Scientist: The target is a response regulator receiver domain-containing protein from Ohtaekwangia: MVAHSHTVLLVDDEPVFNFITESLLKRVNLVKEVYSVFNGREAMKLLQESFQGLHNIPSHIFLDLNMPIMNGFSFLEEFSKLPRDQKEDIKIIVVSSSENPSDIAKVKSYGVEDYISKPLSPDTLKEILQ

The starting design is an antibody Fv: VH: EVQLVESGGGLVQPGGSLRLSCAASGFTLRDHLMHWVRQAPGKGLEWVGWIGAFYDFSDYADSVKGRFTISADTSKNTAYLQMNSLRAEDTAVYYCARLSTKEAYWGQGTLVTVSS VL: DIQMTQSPSSLSASVGDRVTITCRASQDVRYVVAWYQQKPGKAPKLLIYSASNLASGVPSRFSGSGSGTDFTLTISSLQPEDFATYYCQQAFSTTYTFGQGTKVEIK

Here is the predicted structure of the unmutated complex.
Amino acid sequence: MVAHSHTVLLVDDEPVFNFITESLLKRVNLVKEVYSVFNGREAMKLLQESFQGLHNIPSHIFLDLNMPIMNGFSFLEEFSKLPRDQKEDIKIIVVSSSENPSDIAKVKSYGVEDYISKPLSPDTLKEILQ
Amino acid sequence: EVQLVESGGGLVQPGGSLRLSCAASGFTLRDHLMHWVRQAPGKGLEWVGWIGAFYDFSDYADSVKGRFTISADTSKNTAYLQMNSLRAEDTAVYYCARLSTKEAYWGQGTLVTVSS
Amino acid sequence: DIQMTQSPSSLSASVGDRVTITCRASQDVRYVVAWYQQKPGKAPKLLIYSASNLASGVPSRFSGSGSGTDFTLTISSLQPEDFATYYCQQAFSTTYTFGQGTKVEIK
Repeated sequence: MVAHSHTVLLVDDEPVFNFITESLLKRVNLVKEVYSVFNGREAMKLLQESFQGLHNIPSHIFLDLNMPIMNGFSFLEEFSKLPRDQKEDIKIIVVSSSENPSDIAKVKSYGVEDYISKPLSPDTLKEILQ
Repeated sequence: EVQLVESGGGLVQPGGSLRLSCAASGFTLRDHLMHWVRQAPGKGLEWVGWIGAFYDFSDYADSVKGRFTISADTSKNTAYLQMNSLRAEDTAVYYCARLSTKEAYWGQGTLVTVSS
Repeated sequence: DIQMTQSPSSLSASVGDRVTITCRASQDVRYVVAWYQQKPGKAPKLLIYSASNLASGVPSRFSGSGSGTDFTLTISSLQPEDFATYYCQQAFSTTYTFGQGTKVEIK
């Protein structure tokens, strides 16, 4: 059992959603550390800092699509530009209220396989983190 | 079309109880945070609490904590506000609302009057 | 609970005036502040979200600014339909709070 091995980054502009998701992650007991940010620009900054050794590098990023300042699609585009050796061990999970097929297709065009509808269940979190 | 309709308001004596209902249509209530917000006559808005029915999480304003409980019946797509130990200062129009970062949907409100 | 203090509590203004309303949070709420407009007998209407973003269908004469503890709602040229009460609201913590309101009246 790989308990407490994961570092998770939550990227959502709704602080209550980040609070709820962090609480659920602690309940499944598969993460050692959770970072929460509110837009794609903050997420990219935290990632860049983690590559410099200022934070643990996230193994999983839970990404909302619809955020101010830098939305989820813009984050995915910037993430796609990162060197392969920096991003290859980072799994992105898009978590969205949208079930729009064009949004799902656009997410998949960035090579992201996991598109999860809100709300996020404990069982789904266990599946993702195992 | 998103609609929220509150009901159950009325006159109640201090110390009494009353349950408000919020019937939702045009969306699945279980998938959203549902809020109650009240407004005393001639006064400002006061947030009461929220429920996330899917997660079974909730939180409340300090002024009502321990006296009010928000619940949901997802099979009826309806949220409830149970108000116990009512006081004169609880007299207000009570709104239910679906509040997210960039969208807000409100009902028309239901009046609760706490008076002897 | 985080306190939100609005200023002024009321003001009188003429059509065409520039109106500025401020809101101060009792602690850092980042940019997680909304502004609502409410007319008598009506439910509140969302104007601004995340401190500075216009909600759908809101006229561009409304703008918001600020972060941290100090926030501002500006109406660049007051219109007859803008006479209403305005509320700031923080959603940073799990317990939301509104400011006490600012009533904008015709002069």

How does it sit?

Colleague: The structures and outcomes here are computed predictions, so real binding may differ. Numbering runs sequentially along each chain, not by an antibody scheme. Binder residues carry a VH or VL label, and unlabelled ones are the target's.

VH Trp50, VH Phe54, VH Tyr55 and VH Phe57 cover a largely hydrophobic surface around helix residues Val16, Ile20 and Leu24 and loop residue Pro119. CDR-H3 meets the acidic Asp13 and Glu14, while VL gathers around Pro15 and Phe38.

Scientist: The first round is VH Leu33→Arg, in CDR-H1, where the leucine rests against Val16. What happens?

Colleague: The variant is predicted to bind far worse, and the starting design remains the current lead. No reliable pose emerges, but a long, charged side chain probably fits poorly against a nonpolar valine.

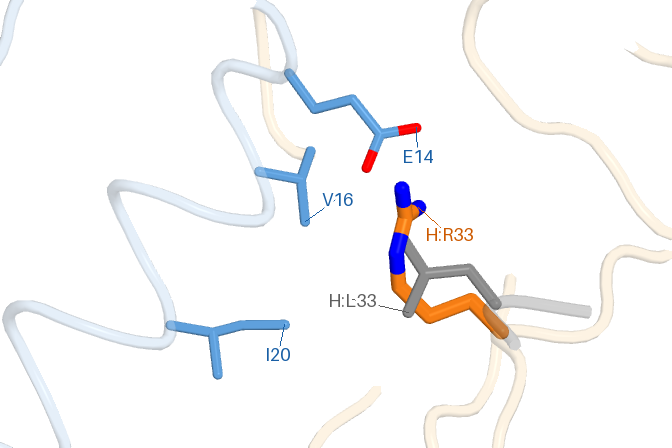
VH Leu33→Arg, with the old side chain gray, the new one orange, and target Glu14, Val16 and Ile20 blue. Only one of the repeated predictions is pictured each time, with dashes for its possible hydrogen bonds; the description keeps to bonds found in a majority of the models.

Scientist: VL Tyr96, in CDR-L3, also touches Val16. What about VL Tyr96→Ile?

Colleague: It is predicted to bind worse and is dropped. Its placement is too uncertain to read contacts from. Isoleucine is hydrophobic, but may not fill the space of a flat ring.

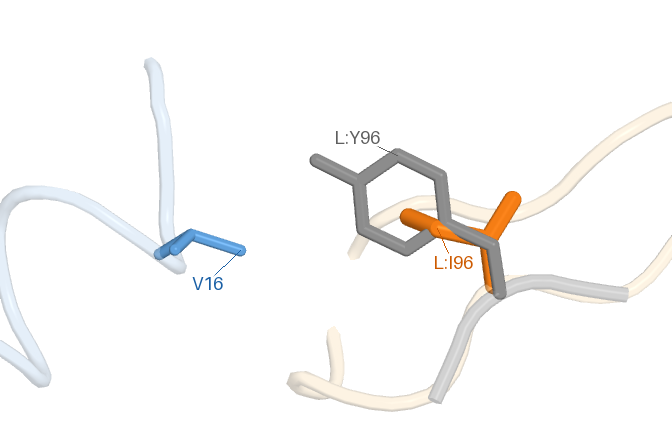
VL Tyr96→Ile beside target Val16.

Scientist: And VH Tyr55→Ile? This CDR-H2 tyrosine lies against Ile20, Leu24 and Pro119 and hydrogen-bonds to the Leu120 backbone.

Colleague: Predicted binding is far worse, so tyrosine stays. There is no dependable pose, though isoleucine lacks both the reach and the hydroxyl that seem to let tyrosine bridge helix and loop.

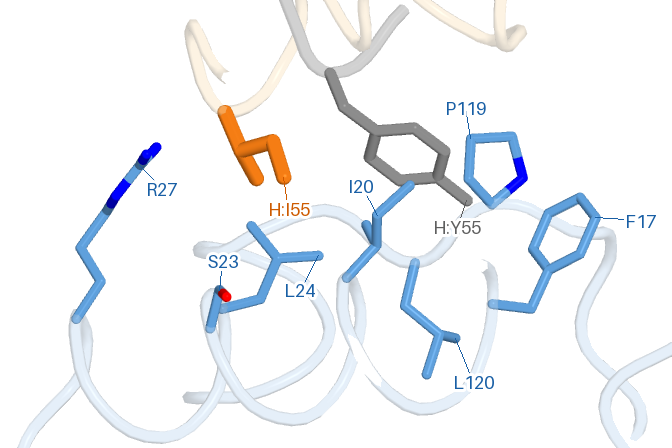
VH Tyr55→Ile among target Ile20, Leu24, Pro119 and Leu120.

Scientist: Suppose VH Tyr55→Val, at that same site, comes with VL Ser93→Gly, whose serine only grazes Val16?

Colleague: The pair is predicted to bind worse, and neither is kept. The pose is again unresolved. Losing the tyrosine is a plausible cause, but glycine could also loosen CDR-L3, and the effects cannot be separated.

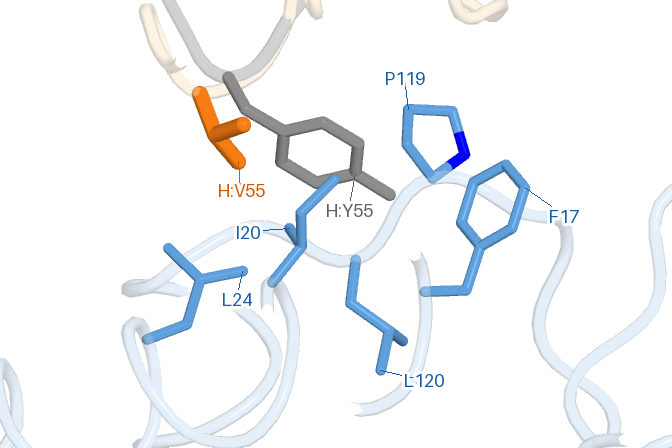
VH Tyr55→Val near target Ile20, Leu24, Pro119 and Leu120.

Scientist: In CDR-L1, VL Val32 contacts Pro15. How does VL Val32→Phe fare?

Colleague: This design is predicted to bind far better and becomes the current lead. The phenylalanine keeps Pro15 and also reaches Phe38, which VL Tyr31 stops packing against. The larger ring probably covers both nonpolar residues more fully than valine can.

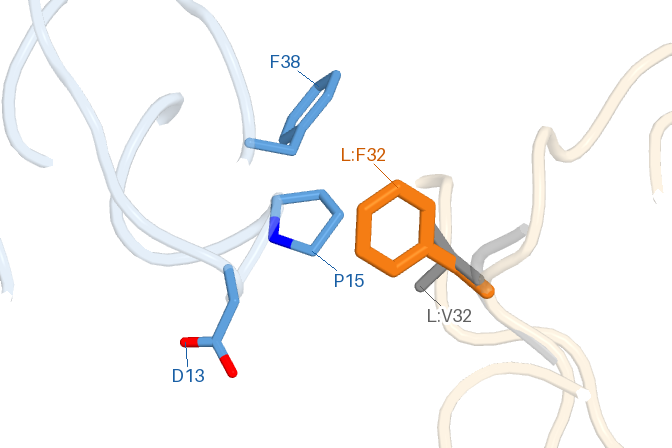
VL Val32→Phe with target Asp13, Pro15 and Phe38.

Scientist: Next come VH Gly52→Trp and VL Phe92→Tyr together. The CDR-H2 glycine has no stable contact, while the CDR-L3 phenylalanine now touches Pro15 and Phe38. What follows?

Colleague: Together they are predicted to bind better, and both enter the current lead. The tryptophan settles against Phe17 and Ile20, while the tyrosine keeps only Phe38. VH Tyr55 adds packing against Leu120, and VH Phe57 trades Leu24 for Phe19. Burying more of the hydrophobic helix may explain the gain, but this round isolates neither substitution.

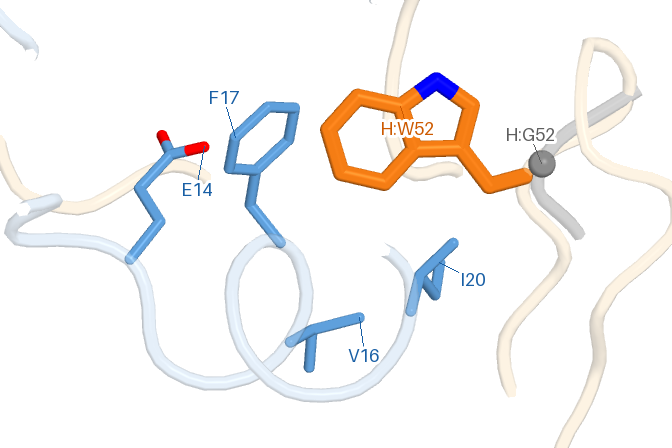
VH Gly52→Trp with target Glu14, Val16, Phe17 and Ile20.

Scientist: What of VH Ala104→Gly, at a CDR-H3 position with no consistent target contact?

Colleague: Predicted binding is about the same, so alanine stays. Glycine makes no lasting contact either. VH Thr101 gains hydrogen bonds and packing with Glu14, perhaps through a shift in the loop, without evident benefit.

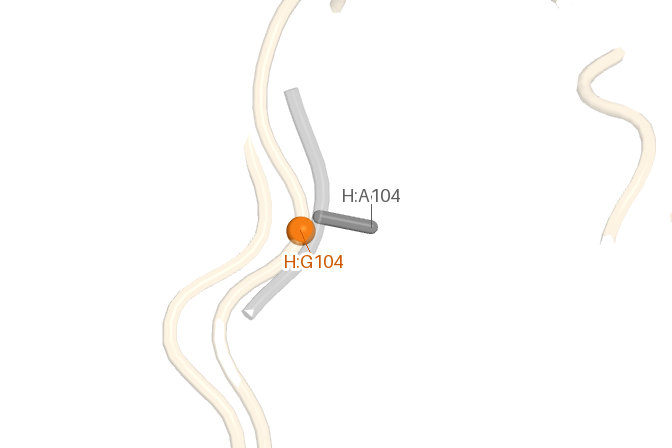
VH Ala104→Gly, with no target residue near enough to draw.

Scientist: In the current lead, VH Thr101 sits against Asp13. What does VH Thr101→Lys do?

Colleague: It is predicted to bind worse and is set aside. The lysine still touches Asp13, forms a salt bridge with it and hydrogen-bonds to the Asn66 backbone, while VH Asp31 loses Pro119. Those contacts don't readily explain the result. Possibly, accommodating a long side chain and stripping water from its charge costs more than the bridge returns.

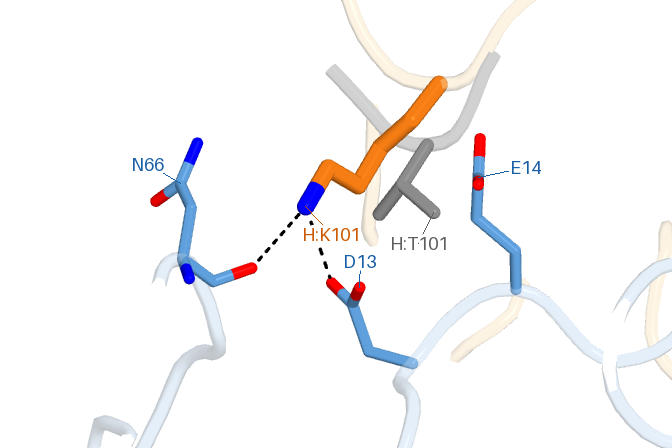
VH Thr101→Lys near target Asp13, Glu14 and Asn66.

Scientist: Back at the tyrosine beside Val16, how about VL Tyr96→Trp?

Colleague: That variant is predicted to bind better and takes over as the current lead. Tryptophan only brushes Val16, while VH Thr101 gains hydrogen bonds and packing with Glu14. The same gains bring no benefit with VH Ala104→Gly, so they are an incomplete explanation. Since isoleucine fares worse here, a broad aromatic ring may help support the neighbouring loops.

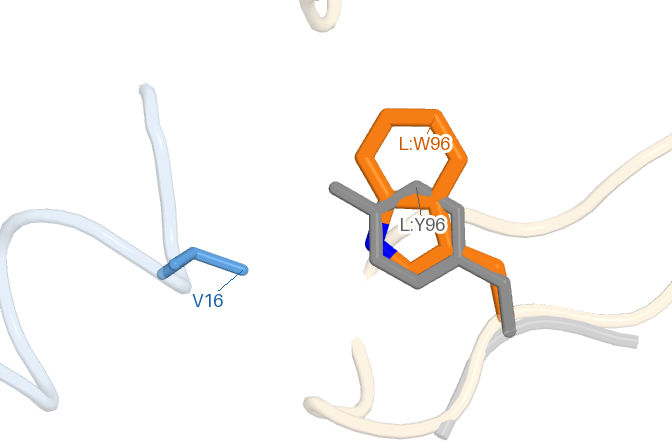
VL Tyr96→Trp beside target Val16.

Scientist: VL Arg30, in CDR-L1, leans on Phe38 and forms a salt bridge with Glu42. What happens with VL Arg30→Lys?

Colleague: Expected binding hardly changes, and arginine is retained. Lysine holds neither contact, while VH Phe57 picks up Arg27. The salt bridge may contribute little, as is common where water competes for the charges.

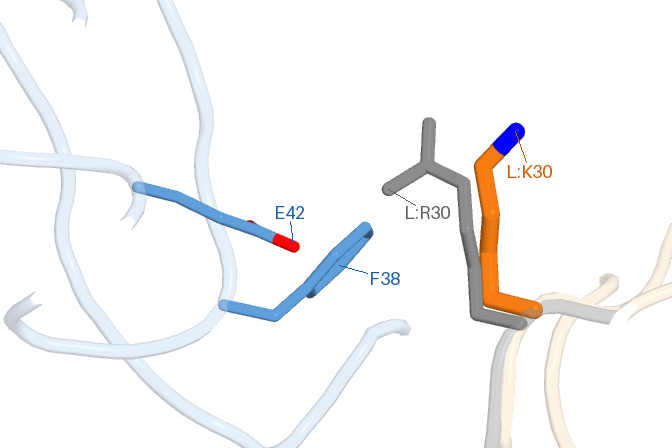
VL Arg30→Lys with target Phe38 and Glu42.

Scientist: And VH Asp31→Ile, where the CDR-H1 aspartate meets Pro119?

Colleague: It is predicted to bind about equally well and is not adopted. Isoleucine also meets Pro119, and VH Trp52 adds Val16. This spot seems indifferent to whether the side chain is acidic or nonpolar.

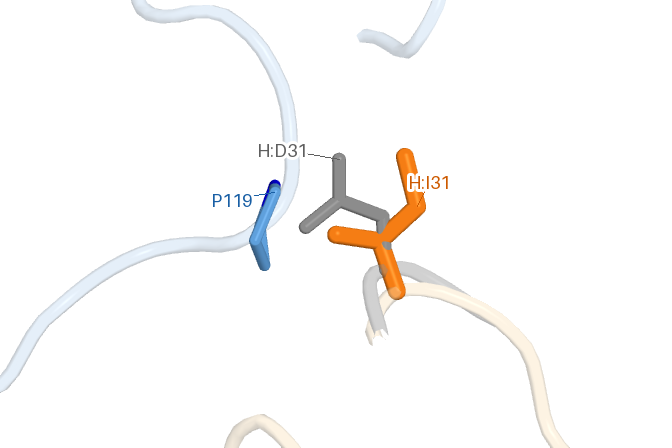
VH Asp31→Ile next to target Pro119.

Scientist: VL Tyr92→Phe reverses an earlier substitution, at a residue lying against Phe38. How does it compare?

Colleague: The prediction is essentially level, so tyrosine remains. Phenylalanine touches Phe38 too, suggesting the hydroxyl is dispensable. That points to VH Gly52→Trp as the likely source of the earlier joint gain.

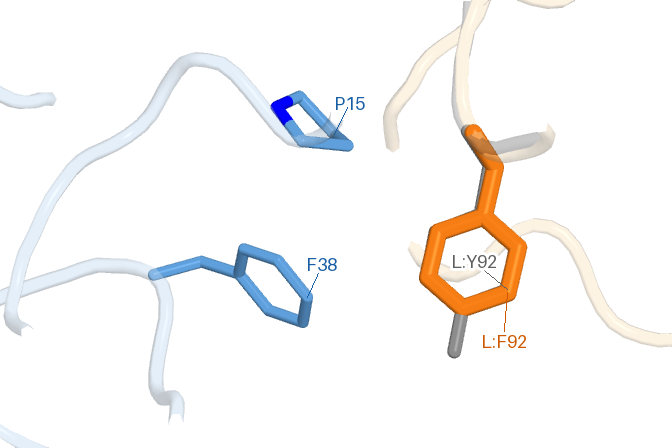
VL Tyr92→Phe near target Pro15 and Phe38.

Scientist: VH Ser100, in CDR-H3, just skims Glu14. What comes of VH Ser100→Phe?

Colleague: The design is predicted to bind worse, and serine stays. The ring presses against Glu14, but VH Thr101 loses its hydrogen bond to the Asp13 backbone. VH Lys102 also loses a salt bridge with Asp13 and a hydrogen bond to the Asn66 backbone. The added bulk probably displaces this polar network.

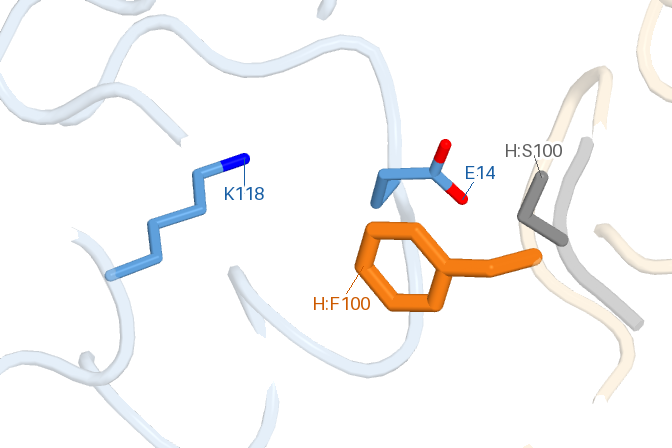
VH Ser100→Phe with target Glu14 and Lys118.

Scientist: How about VH Phe57→Glu? That CDR-H2 ring lies along Phe19, Ile20 and Ser23.

Colleague: Modelled binding is much the same, leaving the current lead in place. Glutamate keeps only Ile20, and VH Trp52 adds Val16. The position may be exposed enough to tolerate a charge, with the ring contributing less than its contacts suggest.

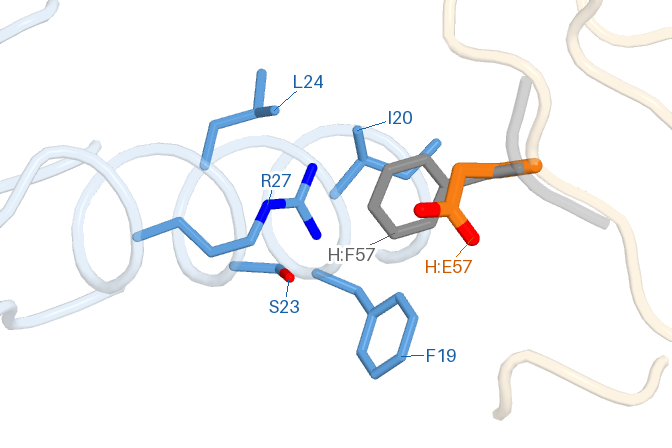
VH Phe57→Glu alongside target Phe19, Ile20, Ser23 and Arg27.

Scientist: VL Ser50, in CDR-L2, makes glancing contact with Pro68. What does VL Ser50→Glu give?

Colleague: No appreciable change is predicted, and serine is kept. Glutamate rests against Pro68 but brings its negative charge near Asp13, so packing and repulsion may cancel.

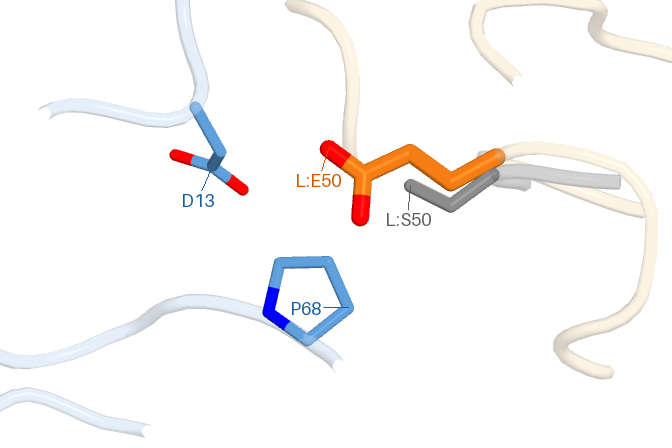
VL Ser50→Glu near target Asp13 and Pro68.

Scientist: Which design comes out best overall?

Colleague: The one carrying VH Gly52→Trp, VL Val32→Phe, VL Phe92→Tyr and VL Tyr96→Trp. It has a confidently modelled interface and is predicted to bind far better than the start: VH: EVQLVESGGGLVQPGGSLRLSCAASGFTLRDHLMHWVRQAPGKGLEWVGWIWAFYDFSDYADSVKGRFTISADTSKNTAYLQMNSLRAEDTAVYYCARLSTKEAYWGQGTLVTVSS VL: DIQMTQSPSSLSASVGDRVTITCRASQDVRYFVAWYQQKPGKAPKLLIYSASNLASGVPSRFSGSGSGTDFTLTISSLQPEDFATYYCQQAYSTTWTFGQGTKVEIK

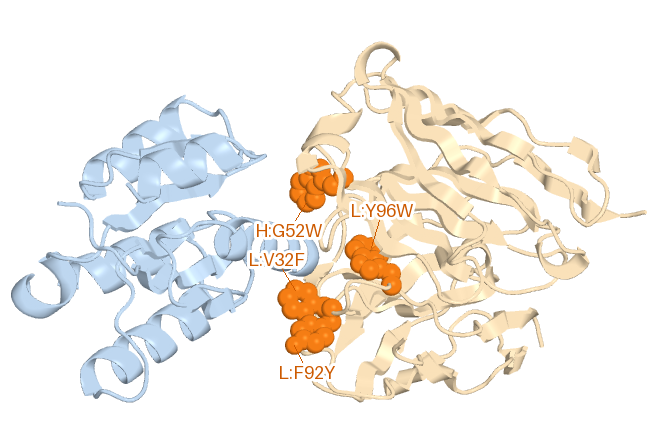
The final complex, with the target pale blue, the binder pale orange and side chains that differ from the start as orange spheres.

Scientist: So what does this target want from a binder?

Colleague: The predictions favor aromatic rings on two nonpolar patches. On one, VH Trp52 covers Phe17 and Ile20, while VH Tyr55 spans Ile20, Leu24 and Pro119 and hydrogen-bonds to the Leu120 backbone. On the other, VL Phe32 covers Pro15 and Phe38, with either tyrosine or phenylalanine at VL 92. Tryptophan is preferred at VL 96, though it scarcely reaches the target.

At the acidic Asp13 and Glu14, they favor a polar CDR-H3, with small VH Ser100, hydrogen-bonding VH Thr101 and positively charged VH Lys102. VH 31, VH 57, VH 104, VL 30 and VL 50 each tolerate the alternative tried.

They argue against arginine at VH 33 beside Val16, branched aliphatic residues in place of the rings at VH 55 and VL 96, and a bulky ring at VH 100. They also disfavor lysine at VH 101, even though it makes a salt bridge.